A lone arginine, set in a loop beside helices bearing leucines and aspartates, marked this site on bacterial thiamine-phosphate synthase. A series of nanobody variants was ranked against it. All structures and binding outcomes described here were predicted by computer, and none was measured.

Target sequence: MTDLSLHLVTDHRVPFSRLRDIVDAAVGAGVTVVQLRDKLASGGELFARTLDLADVVAGRCTFVVDDRLDIVLAARDRGARVDGIHLGQSDLPVDAARALLGPDALVGWTANTPAHLAAAAAFPEGTVDYLGVGVIRATATKPDHPQPLGVDGFAELAASTALPCVAIGGIGVDDVAALRRAGAAGVAVVSAVCAADDPGAVVRELRAAAA

Starting nanobody: QVQLVESGGGLVQPGGSLRLSCAASGFSLSSEDVVFVGWFRQAPGQGLEAVAAIFADIDFIYYADSVKGRFTISRDNSKNTLYLQMNSLRAEDTAVYYCAALVNDYGANPRVVAYWGQGTLVTVSS

Predicted structure:
């Protein structure tokens, strides 16, 4: 069973050399999932970064890549530990991803509306492992985000599904306890960690708030 | 209208070979909009299994571990046709084989659309 309690989603606006250091510190401090997300990088750039971050994570937590199934498959073929993928509503169909990745990979799916949750329930069991549900609060990290849900909107969606729900979008330390009470299996952060002077300290604070 | 039409299935003895073809129409297999083109299979009572796929953006060809070294995927862009050469066939390769393409649709509501062929039966039996 994958520990979904604390995700770090990377910010493409951070130079990659800095991002490597952030990820290393965050994993050492207790992040349970790292998601490499860079929708602007070329396929070749993202592939190289995937291999590099897989080495940085070094199996200390779950490592997934956003969107690019081809990169996940190619990295795994090279022997890199990439545990799975996270897909949005405009990305590859999740059932195609499951078919290519096999039963043991982690597959996450963005689901922000009751219609999205209904679609998730329609897939055969085991197609999707967790839902990313957001945004909780407006954030510059994903400027085309849907209308913010807030903690109450998250709670309503999370109550309507048996799938684990990970809250995302505009989350800081002060939100964690409320989201856990609202039924979050975990939280995902971007700028709270990626923009921090001391990412490890922020991760430890987030872990303490989730306890 | 997008179509994928498989052919080349049939009955073959263990150790034998078959070559499957998938004729595509309504789009080009080599288009930049193609995320992948590939072959999937489904044995009776089993789930869908990916067999082989071409991901052109990073020049990567995927093969399932169960078929590596025995199967070869290829395409002929002049004929807009995808192939699966299956050698050293085993009883466990018996399945309906499907050609599939995932294609970016950059319309008013951008998304990835899956197209599937009707399937062709491969039976490996003594």
């Amino acid at each position: 069973m994958t520990d979904l309690s604390l995700h770090l989603v990377t910010d493409h606006r951070v130079p990659f050399s800095r991002l490597r250091d952030i990820v290393d510190a965050a994993v050492g401090a207790g992040v349970t999932v790292v998601q490499l997300r860079d929708k602007l990088a070329s396929g070749g750039e993202l592939f190289a970064r995937t291999l590099d971050l897989a080495d940085v994570v070094a199996g200390r937590c779950t490592f997934v890549v956003d969107d690019r199934l081809d990169i996940v498959l190619a990295a795994r073929d090279r022997g890199a530990r990439v545990d799975g993928i996270h897909l949005g509503q405009s990305d590859l169909p999740v059932d195609a991803a499951r078919a290519l990745l096999g039963p043991d990979a982690l597959v996450g799916w963005t689901a922000n509306t009751p219609a999205h949750l209904a679609a998730a329930a329609a897939f055969p069991e085991g197609t999707v492992d967790y839902l990313g549900v957001g945004v909780i609060r407006a954030t510059a990290t994903k400027p085309d985000h849907p209308q913010p849900l807030g903690v109450d909107g998250f709670a309503e969606l999370a109550a309507s599904t048996a799938l684990p729900c990970v809250a995302i979008g505009g989350i800081g330390v002060d939100d964690v306890a409320a989201l856990r009470r609202a039924g979050a299996a975990g939280v995902a952060v971007v700028s709270a960690v990626c923009a921090a002077d001391d990412p490890g300290a922020v991760v430890r604070e987030l872990r303490a708030a989730a306890a | 209208q997008v179509q994928l039409v498989e052919s080349g299935g049939g009955l073959v003895q263990p150790g034998g070979s078959l070559r499957l073809s998938c004729a595509a129409s309504g789009f080009s297999l080599s288009s930049e909009d193609v995320v992948f083109v590939g072959w999937f299979r489904q044995a009776p009572g089993q789930g869908l299994e990916a067999v082989a796929a071409i991901f052109a953006d990073i020049d990567f060809i995927y093969y399932a571990d169960s078929v590596k070294g025995r199967f070869t995927i290829s395409r002929d862009n002049s004929k807009n046709t995808l192939y699966l050469q299956m050698n050293s066939l085993r009883a466990e390769d018996t399945a309906v084989y499907y050609c599939a393409a995932l294609v970016n649709d950059y319309g008013a509501n951008p998304r990835v659309v899956a197209y599937w062929g009707q399937g062709t039966l491969v039976t490996v039996s003594s």

Residues were numbered sequentially along each chain, without an antibody scheme. Each step made one mutation in the reference, the best design up to that point, which was initially the starting nanobody.

The first step changed D to Y at position 57 in the binder's CDR2, where the aspartate formed a salt bridge with target R68 and lay near the like-charged target D70. The mutation was predicted to weaken binding greatly. No reliable pose emerged, and loss of the charge pair was a plausible cause.

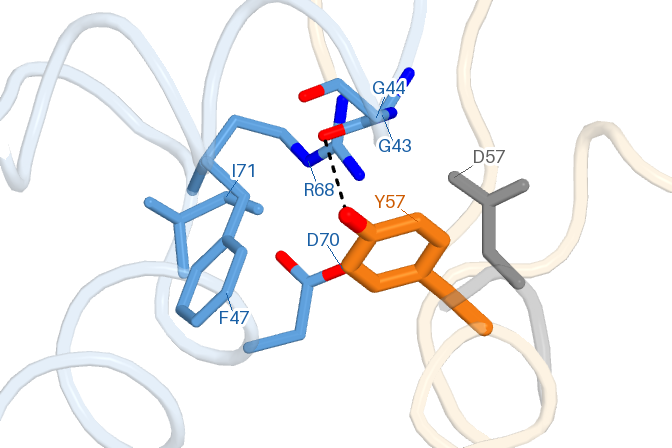
D to Y at position 57, with the old side chain gray, the new one orange and target residues, including R68 and D70, blue. Dashes in these pictures mark polar contacts in a single prediction; the text follows the consensus of the predictions, so the two can differ.

Changing D to E at position 57 lengthened the acidic side chain that paired with target R68. The modelled interaction got weaker. E57 kept the salt bridge and remained near target D70, so the contacts did not explain the loss, although the extra methylene may have fitted less comfortably.

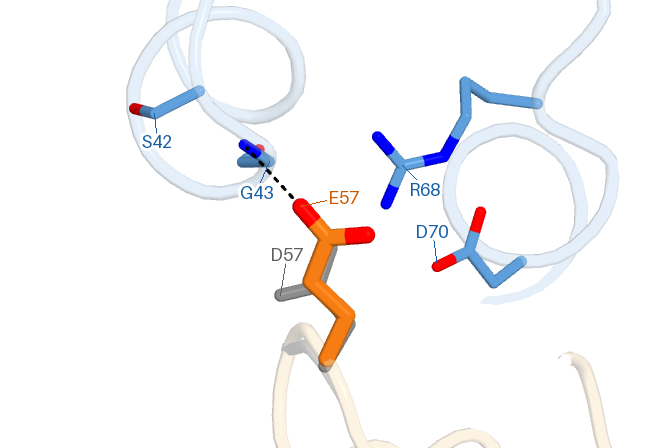
D to E at position 57, beside target S42, G43, R68 and D70.

Next, D to L at position 57 replaced the partner of target R68 with a hydrophobic residue of similar size. This was expected to reduce affinity sharply. The variant could not be placed with confidence, which again suggested a need for the carboxylate.

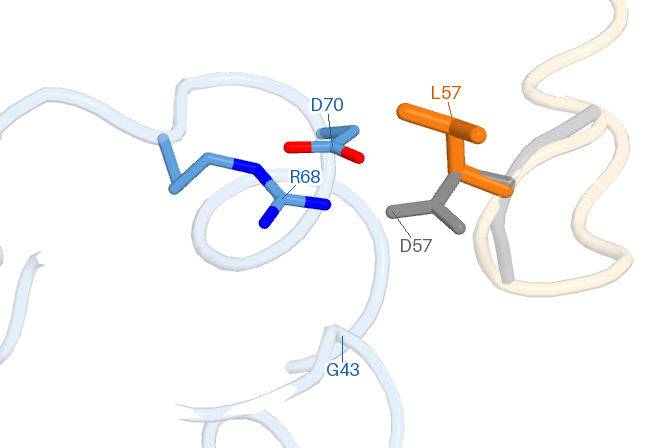
D to L at position 57, with target G43, R68 and D70.

The neighbouring CDR2 residue rested against target G43, D70 and I71. With I to V at position 58, the modelled interface deteriorated severely. The pose was uncertain, but valine's missing carbon may have left a snug fit incomplete.

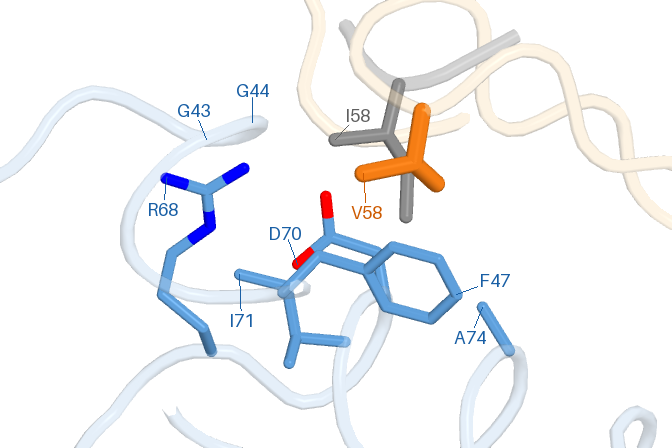
I to V at position 58, near target G43, D70 and I71.

In CDR1, V to L at position 35 enlarged a side chain that only grazed target L92. Predicted binding was essentially unchanged, and the mutation was not kept. L35 made no persistent target contact, as might be expected at the edge of an interface.

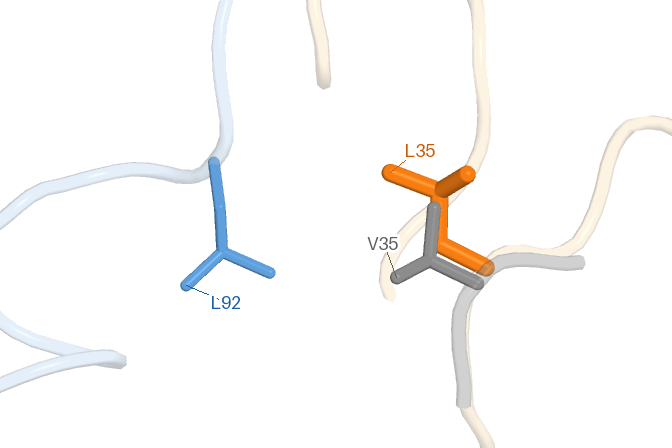
V to L at position 35, with target L92.

Back in CDR2, I to W at position 58 put a large ring where isoleucine had met target G43, D70 and I71. The modelled interaction became much weaker. W58 lay against target F47, I71 and A74 and hydrogen-bonded to D70, but no longer touched G43. The new contacts apparently could not replace isoleucine's close fit.

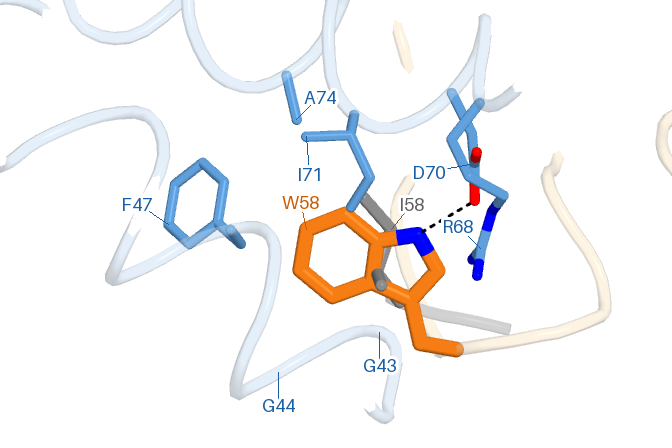
I to W at position 58, among target G43, F47, D70, I71 and A74.

The mutation F to K at position 60 replaced a CDR2 ring lying along target L73, A74 and D77. It was predicted to diminish binding greatly and gave no dependable pose. Although lysine could in principle pair with target D77, it probably covered the helix poorly.

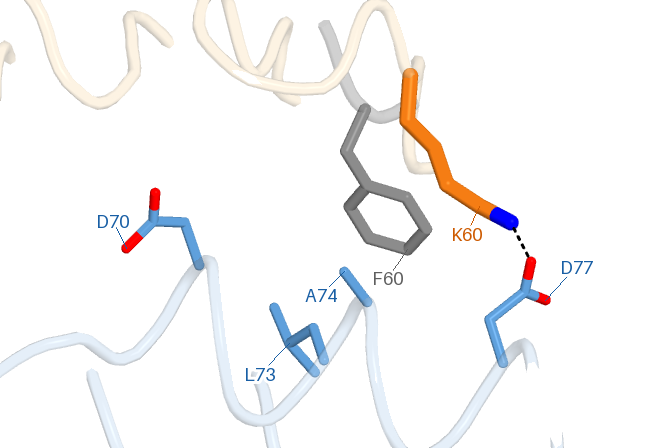
F to K at position 60, facing target L73, A74 and D77.

Another step, I to H at position 58, brought a polar ring to the contact with target G43, D70 and I71. Expected affinity fell steeply, and the binding geometry was unresolved. Together with valine and tryptophan, histidine suggested that this position depended on isoleucine's particular nonpolar shape.

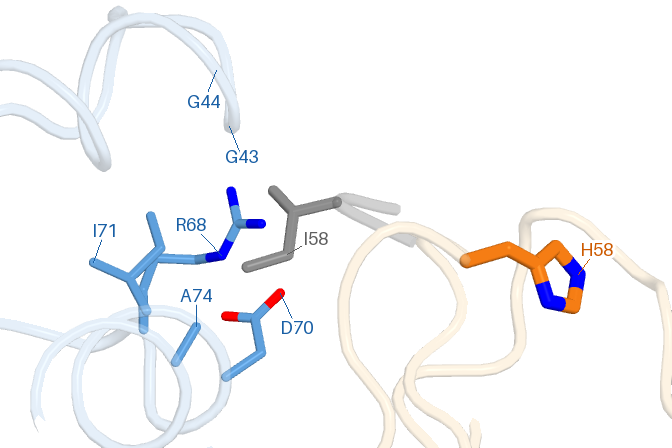
I to H at position 58, laid onto the earlier design's pose near target G43, D70 and I71.

The change of A to P at position 56 involved a CDR2 residue with no lasting target contact. The modelled interface improved, and this variant became the reference. P56 had no lasting contact either, so the effect was presumably indirect. Proline restricts the backbone and may have steadied the loop between binder F55 and D57.

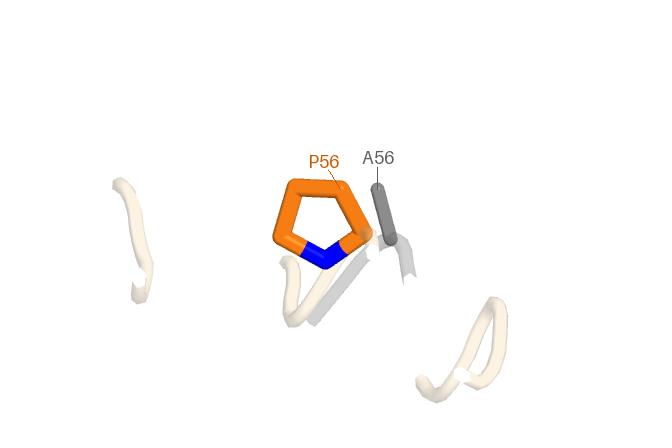
A to P at position 56, with no target residue close enough to draw.

On that background, D to K at position 57 reversed the charge that paired with target R68 near D70. The mutation was predicted to weaken binding severely. No trustworthy pose was obtained, but repulsion from R68 plausibly outweighed any attraction to D70.

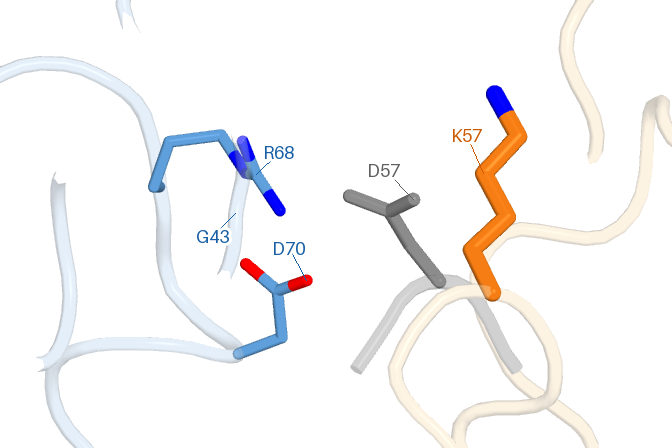
D to K at position 57, beside target G43, R68 and D70.

With F to R at position 60, a long cationic side chain replaced the ring on target L73, A74 and D77. The modelled interaction got far weaker. As with lysine, the pose was uncertain and lost hydrophobic packing was a likely cause.

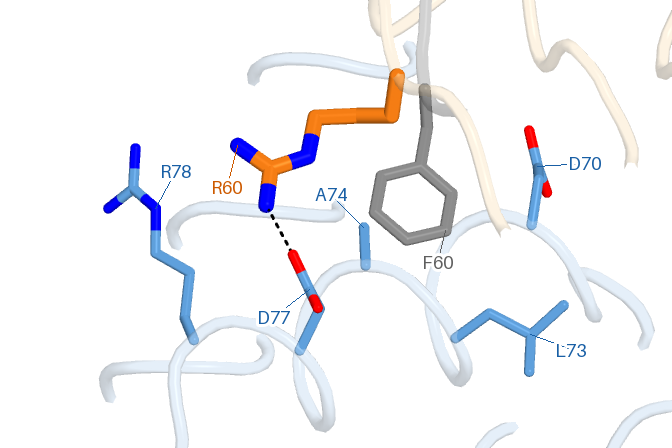
F to R at position 60, near target L73, A74, D77 and R78.

Changing D to G at position 59 removed a CDR2 side chain that did not consistently reach the target. This was expected to enhance affinity, and it joined P56 in the reference. G59 also lacked stable contacts, leaving the gain unexplained by the interface itself. Glycine may have eased the loop's turn, or removing a negative charge may have helped against an acidic helix.

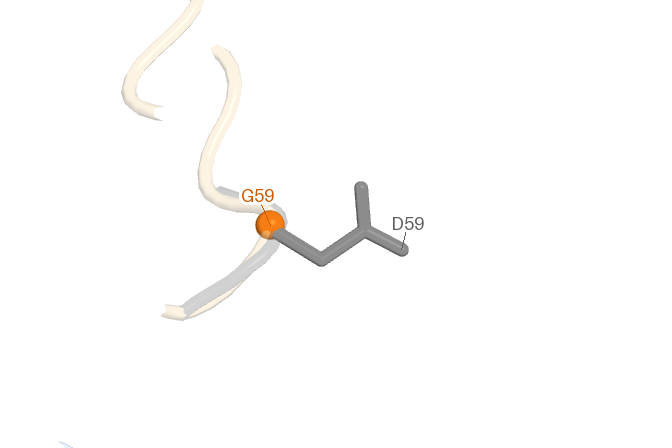
D to G at position 59, with no target residue within drawing distance.

In CDR3, L to F at position 102 altered a residue that touched only target L92 in the current reference. The mutation was predicted to boost binding and was carried forward. F102 spread across target L92, P93 and A96, while binder F36 lost its contact with target L100. The broader ring probably covered this nonpolar patch more fully.

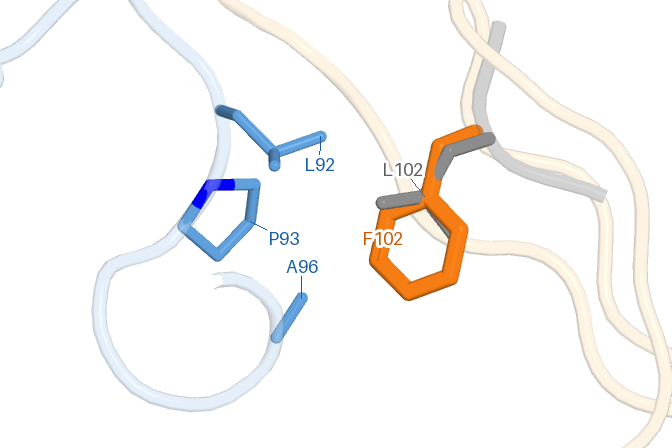
L to F at position 102, against target L92, P93 and A96.

Then F to I at position 102 exchanged the ring on target L92, P93 and A96 for a smaller, branched side chain. The modelled interface deteriorated, so F102 stayed. I102 merely brushed target L92 and P93. Binder F36 and F40 gained contacts with target L100 and A99, respectively, but these apparently did not compensate.

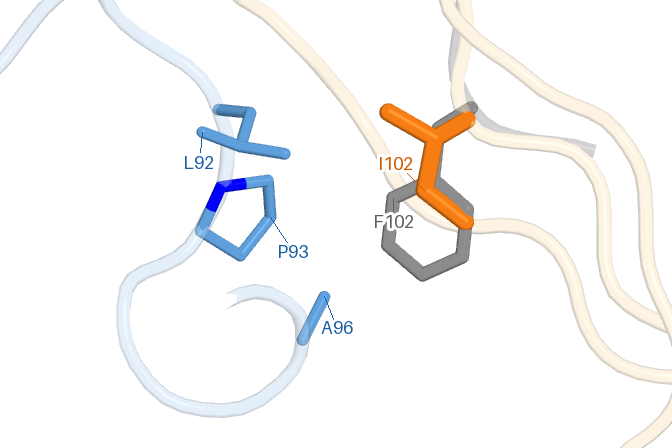
F to I at position 102, with target L92, P93 and A96.

The mutation F to H at position 55 affected a CDR2 ring nestled among target L69, D70, L73 and L100. It was expected to reduce affinity greatly. The variant had no convincing pose, and the smaller, more polar imidazole was probably a poor match for those leucines.

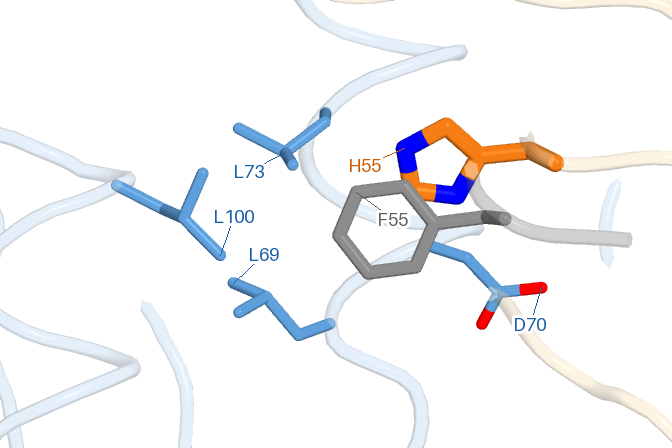
F to H at position 55, among target L69, D70, L73 and L100.

The change of F to R at position 60 was repeated in the reference that now included G59 and F102, where the ring still lay on target L73, A74 and D77. It was again predicted to diminish binding sharply. This time R60 touched target A74 and formed a salt bridge with D77, and binder V112 gained a backbone-to-backbone hydrogen bond with target S90. Contact with target L73 was lost, suggesting that the polar gains could not make up for the ring's packing.

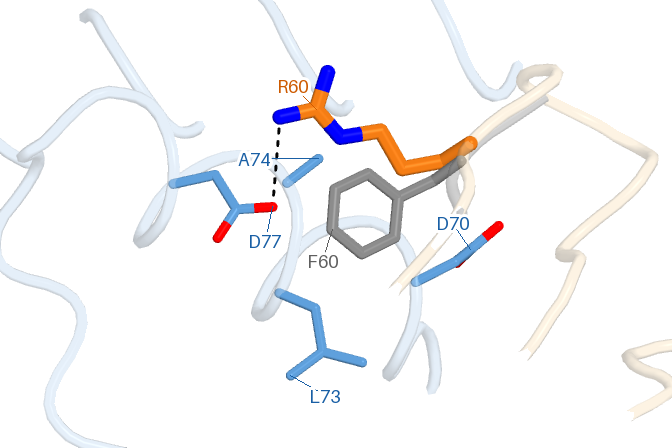
F to R at position 60, beside target D70, L73, A74 and D77.

The best design overall combined P56, G59 and F102. Its interface was modelled with confidence, and its predicted binding was far stronger than that of the starting nanobody.

Best design: QVQLVESGGGLVQPGGSLRLSCAASGFSLSSEDVVFVGWFRQAPGQGLEAVAAIFPDIGFIYYADSVKGRFTISRDNSKNTLYLQMNSLRAEDTAVYYCAAFVNDYGANPRVVAYWGQGTLVTVSS

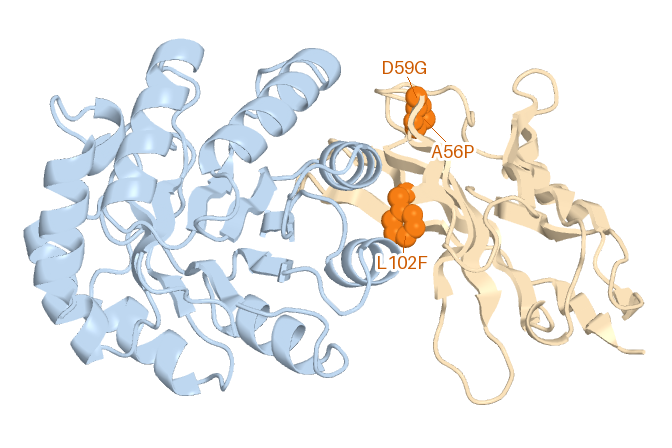
The whole final complex, with the target pale blue, the binder pale orange and the side chains that differ from the start as orange spheres.

Overall, the predictions favored a largely hydrophobic binding face with a precisely placed charge. In CDR2, they preferred the short acid D57 opposite target R68, I58 against target G43, D70 and I71, F55 among the target leucines, and F60 along target L73, A74 and D77. In CDR3, the aromatic F102 suited target L92, P93 and A96 better than leucine or isoleucine did. Binder F36, F40, A50, Y62 and V112 completed the modelled interface but were not varied. Proline at position 56 and glycine at position 59 were also favored, possibly because they shaped the loop. The predictions disfavored lengthening, neutralizing or reversing the acid at position 57, shrinking or enlarging the side chain at position 58, and putting a polar ring at position 55 or a positive charge at position 60, even when that charge formed a new salt bridge.